Student: The target is a DUF4325 domain-containing protein from Nitrospira.

Target sequence: MGNVTGDSPQPEFDLECHGDSVRIRLLRPDFIARSEARRLLANLENVREIIVDFRDVRSVGQGFADEVFRVFTTRHPGIVIHPEHASPPVLAMIKHVRPATPPE

Starting minibinder: NFFPFEDYGYSEEEFMEDFRYFLYDYAFYRIMDEGGNPNDYESVESLKNRIPPRLYRRLYRAFRRYIMRMLEAYRARLQ

Predicted starting complex, target first:
Amino acid sequence: MGNVTGDSPQPEFDLECHGDSVRIRLLRPDFIARSEARRLLANLENVREIIVDFRDVRSVGQGFADEVFRVFTTRHPGIVIHPEHASPPVLAMIKHVRPATPPE
Amino acid sequence: NFFPFEDYGYSEEEFMEDFRYFLYDYAFYRIMDEGGNPNDYESVESLKNRIPPRLYRRLYRAFRRYIMRMLEAYRARLQ
């Protein structure tokens, strides 16, 4: 029977760098605010690829998704951001904020 | 009732803006869960505008707790 245990604060995300690519593992179930996205992407302007791993994420907010997938990529057109392991609801929000893909 | 977010550099104006987006997010996910089209702005906006007052207050309290936990976790990471 577990009451409150002494928990160390878990980080919001982990970074793993591989040359010009960075993998970001999101460690919280929800990412809602733009400020979260800005902290996530801080100091990543010098990479060519960012992979965001959503496997533990239950929901994302419109602000978070817009900052990561539209605002940042518009400011840095040489950087590609790829979501991975996004659940169907999370993927829908990501698609909601992204520019439309070409019809092909 | 106490609003301690200023100690984290997070204003009440910023909070209320984020909460308005959160309400839209709530409606977006509800429409999707019900099999609707969440990219139909009118449908999502209509559901958001029909949130009953009791539910609105619950969403406000839940979002306030979320923001507090987020800010506390961030401060702990910097230590």

Tutor: All structures and binding outcomes here are computed predictions, not measurements.

Student: How does Y10L+M32R affect recognition of the target? The binder's loop residue Y10 has no stable contact, while M32, in helix 2, rests against target P89 and A92.

Tutor: Predicted recognition improves, and this becomes the running best. L10 grazes target S35 and R39, R32 has no settled partner, and the backbones of binder Y8 and G9 gain hydrogen bonds to target R39. Better loop anchoring may explain the gain, but neither change can be credited alone.

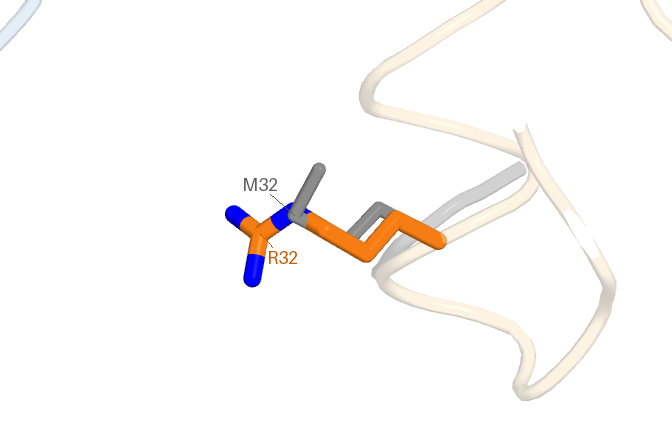
M32R, with the old binder laid onto the new pose, the old side chain gray and the new orange; target residues, blue in close-ups, are too distant to appear here. These views use one predicted model apiece and draw its polar contacts as dashes; some don't hold up in repeat predictions, and the text doesn't count them.

Student: Would E14Y+D18E help or hurt? In helix 2, E14 forms a salt bridge with target R38, while D18 touches target A33 and hydrogen-bonds to S35 and the R34 and S35 backbones.

Tutor: It is predicted to hurt badly. The variant has no reliable placement on the target, so its contacts are unknown. Removing the salt bridge or lengthening a closely fitted aspartate could each be responsible.

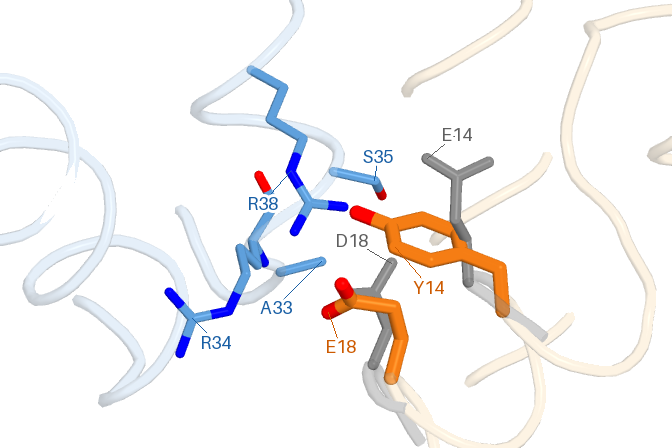
E14Y+D18E laid onto the earlier pose, beside target A33, R34, S35 and R38.

Student: True or false: F22Y strengthens binding. F22, in helix 2, lies against target I32.

Tutor: False; modelled binding weakens. Y22 still meets I32, and binder Y21 and F63 gain contacts, but the hydrogen bonds from binder G9 to target R39 and from binder Y66 to the I32 backbone disappear. The added hydroxyl may suit this hydrophobic spot poorly.

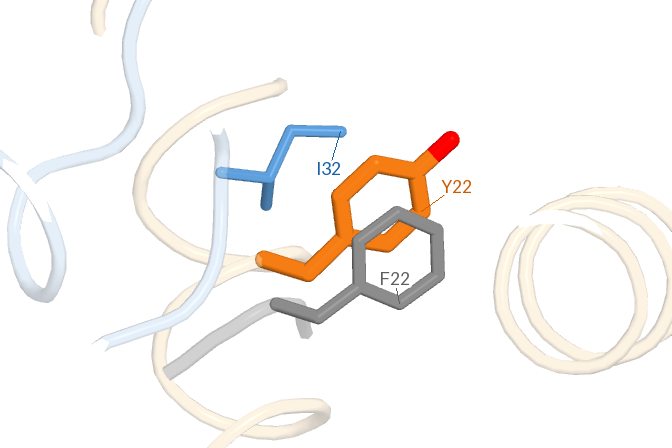
F22Y beside target I32.

Student: What does D25E+L71F do to recognition? D25, in helix 2, touches target G61 and hydrogen-bonds to the Q62 backbone. L71, in helix 4, leans on target R39.

Tutor: Predicted recognition suffers greatly, and no trustworthy complex emerges. Glutamate may be too long for that backbone bond, though the bulkier F71 could also be responsible.

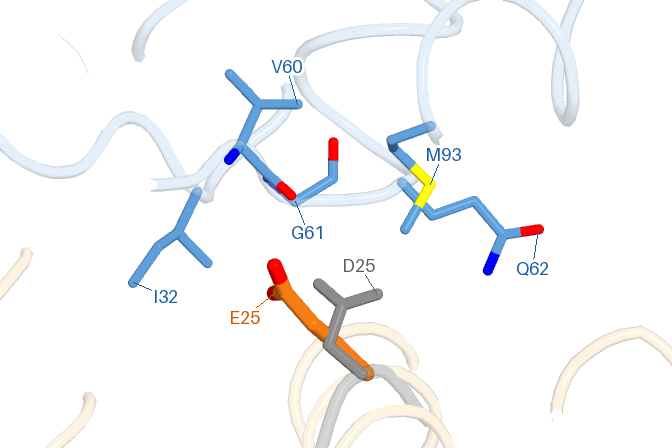
D25E laid onto the earlier pose, near target V60, G61 and Q62.

Student: Does Y21L+R77L help or hurt? Y21, in helix 2, only brushes target R34, Q62 and G63. R77, in helix 4, contacts target F13 and hydrogen-bonds to its backbone.

Tutor: It hurts in the prediction. L21 keeps the faint contacts, and L77 still meets F13, but its side chain cannot make the hydrogen bond. Binder G9 also loses target R39, and binder Y24 loses Q62. The missing F13 bond is a plausible cause, though the pair doesn't isolate it.

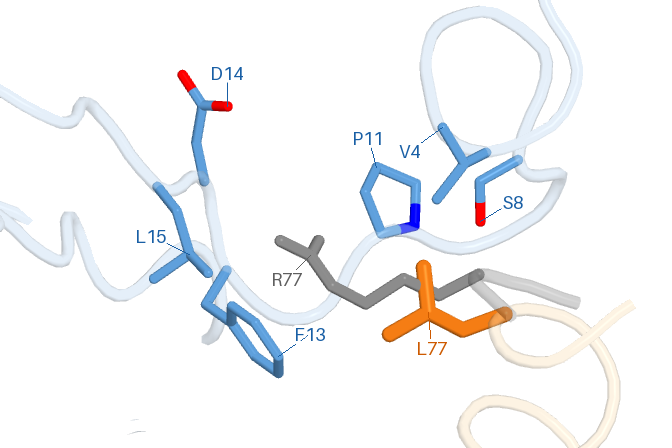
R77L near target P11, F13, D14 and L15.

Student: True or false: Y66H strengthens binding. Y66, in helix 4, touches target I32 and E36, hydrogen-bonding to E36 and the D30 and I32 backbones.

Tutor: True, computed binding improves greatly, and this is the new running best. H66 gives up the backbone bonds but keeps the E36 bond and nestles against D30, I32 and E36. Binder Y21, F63 and A76 gain contacts with target Q62, I32 and P9, respectively. The smaller ring may let the surrounding surfaces fit more closely.

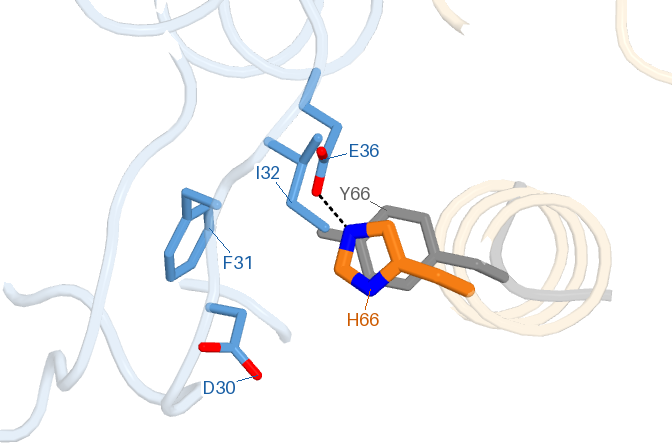
Y66H among target D30, F31, I32 and E36.

Student: Could you explain the effect of D18F on recognition? Binder D18 now touches target A33 and hydrogen-bonds to S35.

Tutor: Recognition is expected to suffer severely, with no dependable binding arrangement. Phenylalanine adds bulk and cannot make the S35 bond, suggesting that this site prefers a short polar side chain.

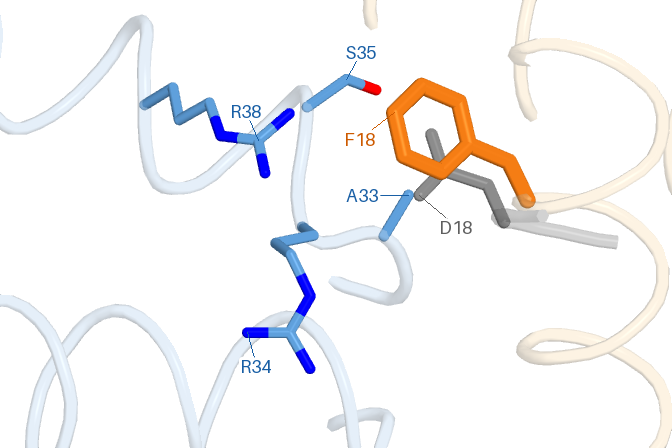
D18F laid onto the earlier pose, beside target A33, R34, S35 and R38.

Student: Would Y21T help or hurt? Binder Y21 now rests on target Q62.

Tutor: Neither, really, as modelled, so the running best stays. T21 only skims Q62 and G63, and binder Y8 and L71 lose their contacts with target R39. The ring at binder position 21 appears dispensable.

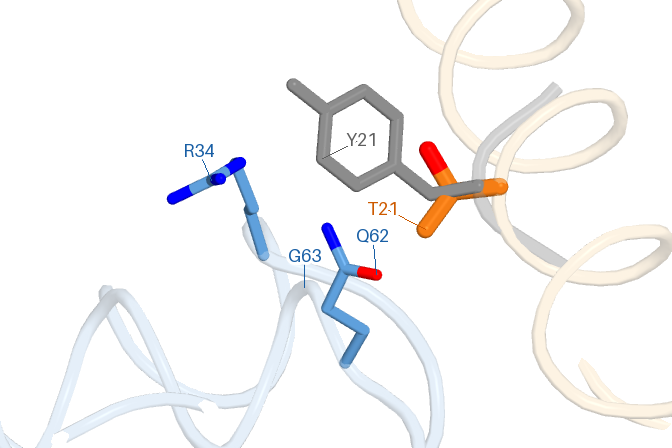
Y21T near target R34, Q62 and G63.

Student: True or false: F28W strengthens binding. F28, in helix 2, sits against target M93 and H96.

Tutor: False; predicted binding is essentially unchanged, and F28 stays. W28 keeps both contacts and reaches target A92. Binder D25 gains a hydrogen bond to target Q62, while binder Y24 loses Q62 and Y8 loses target R39. There seems to be room for a larger ring, without net benefit.

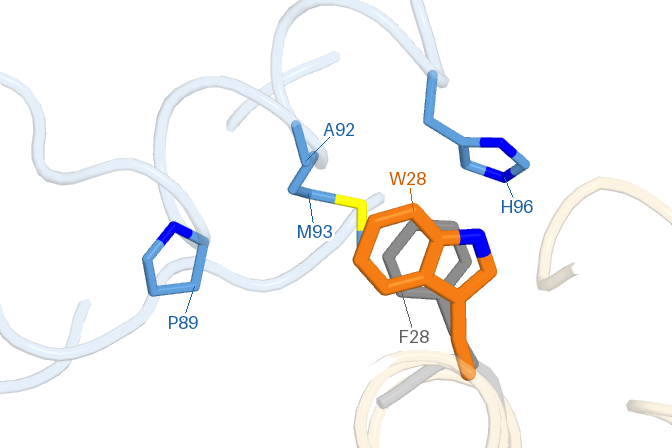
F28W beside target P89, A92, M93 and H96.

Student: How does recognition respond to D25H? Binder D25 lies against target G61 and bonds to the Q62 backbone.

Tutor: It falls sharply in the prediction. H25 still touches G61 but loses the backbone bond, and binder Y8 loses target R39. New contacts from binder Y21 to target R34 and G63 don't compensate. A compact carboxylate is probably a better partner for that backbone amide.

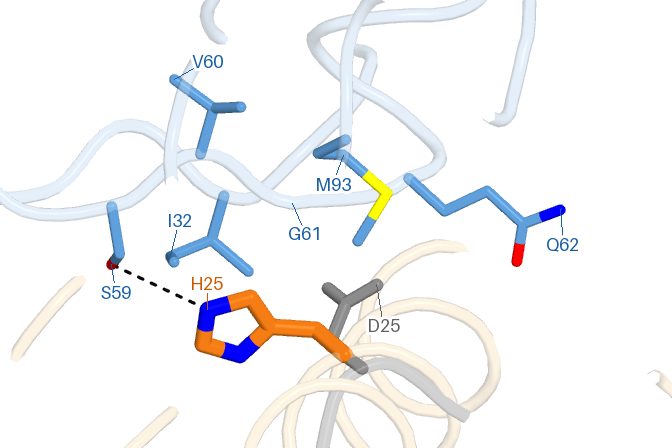
D25H near target V60, G61, Q62 and M93.

Student: Would L10E+D18L help or hurt? Binder L10 lightly touches target S35 and R39, and D18 meets target A33 and bonds to S35.

Tutor: The predicted harm is large, and the binder finds no convincing position. Leucine cannot replace aspartate's hydrogen bond, which fits the other changes at binder position 18, although E10 may contribute.

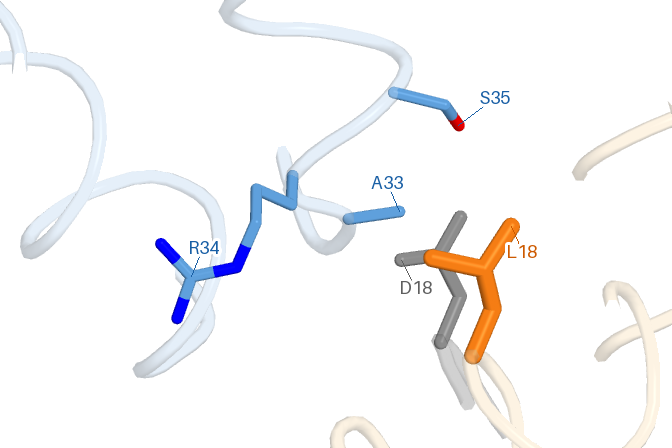
D18L laid onto the earlier pose, beside target A33, R34 and S35.

Student: True or false: R32N+P38V strengthens binding. In the running best, R32 now reaches target P89 and A92, and loop residue P38 grazes target H96.

Tutor: False; modelled binding gets much weaker. N32 has no lasting contact, V38 just brushes target Q62, and binder N39 loses its hydrogen bond to H96. Asparagine may be too short to reach, or removing proline may reshape the loop carrying N39.

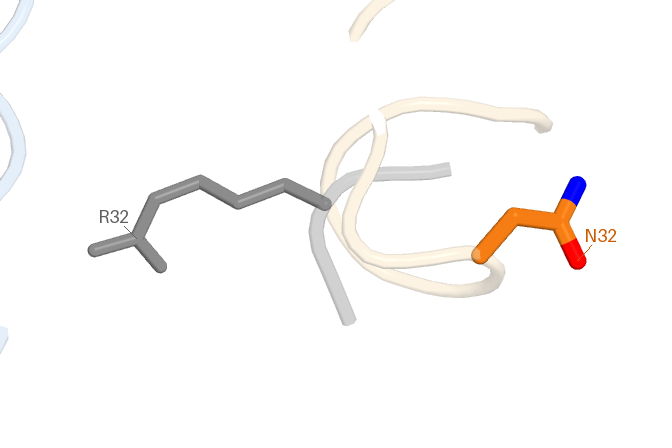
R32N, with the old binder laid onto the new pose and no target residue near enough to draw.

Student: What happens to recognition with Y24S+Y29I, both in helix 2? Y24 touches target Q62 and hydrogen-bonds to H96. Y29 lies against target P89 and M93 and hydrogen-bonds to the V60 and P89 backbones.

Tutor: Computed recognition suffers heavily. S24 hardly reaches Q62, I29 has no stable partner, and other contacts shift. Each tyrosine supplies a broad ring and a far-reaching hydroxyl, which the shorter replacements probably cannot mimic. Their separate shares of the loss are unknown.

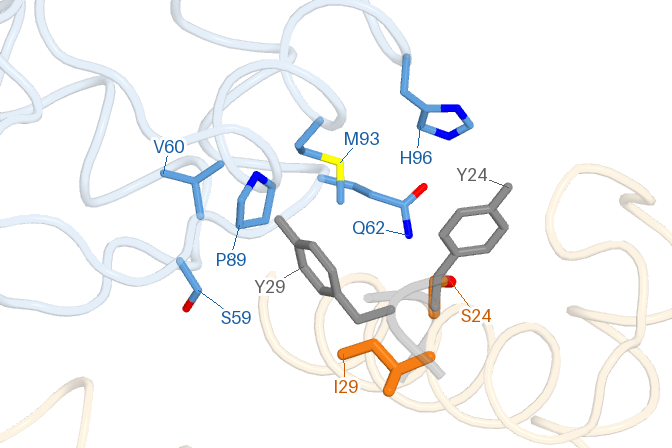
Y24S+Y29I near target V60, Q62, P89, M93 and H96.

Student: Does H66Q help or hurt? Binder H66 contacts target D30, I32 and E36, with a hydrogen bond to E36.

Tutor: It is predicted to hurt a great deal. Yet Q66 keeps the E36 bond, still touches D30 and I32, and adds a D30 backbone bond, with further contacts appearing elsewhere. Losing the ring's fit against E36 may matter, but the contacts don't explain so large a drop.

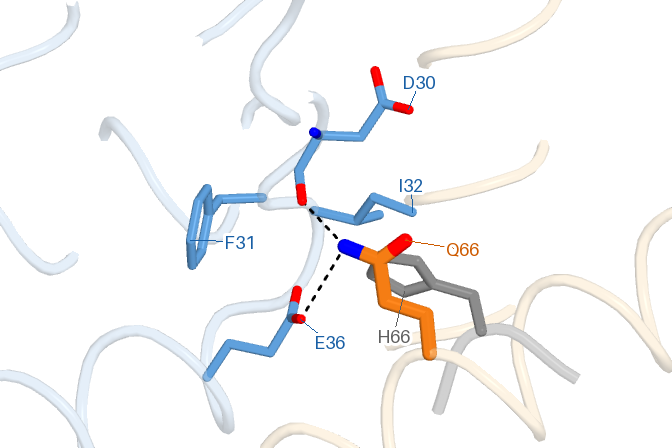
H66Q among target D30, F31, I32 and E36.

Student: True or false: L71D strengthens binding. Binder L71 leans on target R39.

Tutor: False; expected binding weakens. Despite its opposite charge, D71 scarcely meets R39, and binder Y8 loses its backbone bond to that arginine. This position may do better covering arginine's hydrocarbon stem than offering it a charge.

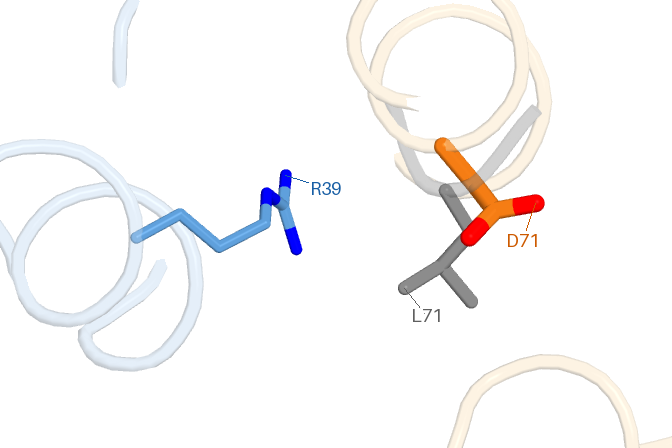
L71D beside target R39.

Student: Can you explain how Y21G+M70F affects recognition? Binder Y21 rests on target Q62, and M70, in helix 4, touches target E12, E36 and R39.

Tutor: Predicted recognition improves, making this the running best. G21 has no regular contact, while F70 keeps methionine's partners and adds target F31. Binder Y41, I67 and Y74 gain contacts with target H96, E36 and F13, respectively. The aromatic ring may fill its site better, but G21 could contribute too.

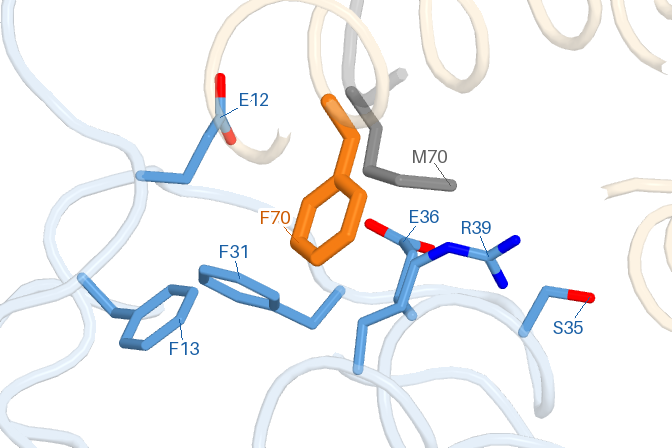
M70F among target E12, F31, E36 and R39.

Student: Which design comes out best overall?

Tutor: The one carrying Y10L+Y21G+M32R+Y66H+M70F. It is predicted to bind far better than the start, with a confidently modelled interface.

Final sequence: NFFPFEDYGLSEEEFMEDFRGFLYDYAFYRIRDEGGNPNDYESVESLKNRIPPRLYRRLYRAFRRHIMRFLEAYRARLQ

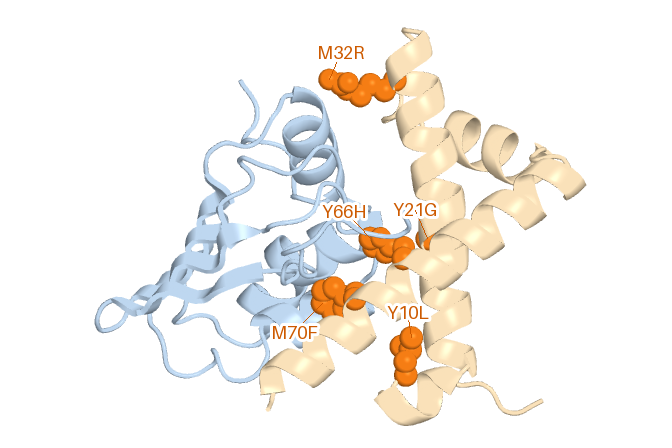
The whole final complex, with the target pale blue, the binder pale orange and side chains that differ from the start as orange spheres.

Student: So what does this target want from a binder?

Tutor: The predictions favor an interface carried mainly by binder helices 2 and 4. On helix 2, they favor short aspartates at 18 and 25, hydrogen-bonding to target S35 and the Q62 backbone, respectively. Every variant replacing either fares much worse, even with glutamate, though some carry a second change.

Around these, they favor aromatic side chains: phenylalanine at 22 against target I32, phenylalanine or tryptophan at 28 against target M93 and H96, and the tyrosine pair at 24 and 29, bonding to target H96 and the V60 and P89 backbones. A long side chain at binder position 32 can reach target P89 and A92, while binder position 21 tolerates small residues.

On helix 4, the clearest preference is histidine at 66 beside target E36, over both tyrosine and glutamine. Phenylalanine at 70 near target F31 and arginine at 77 by target F13 look useful, though that evidence comes from paired changes. Target R39 is held by binder L71 and its neighbors, together with the backbone of binder Y8 and G9.

The predictions argue against enlarging the binder's two aspartates, adding a hydroxyl at 22, shortening 24 and 29 together, or placing aspartate at 71 simply because a target arginine is near.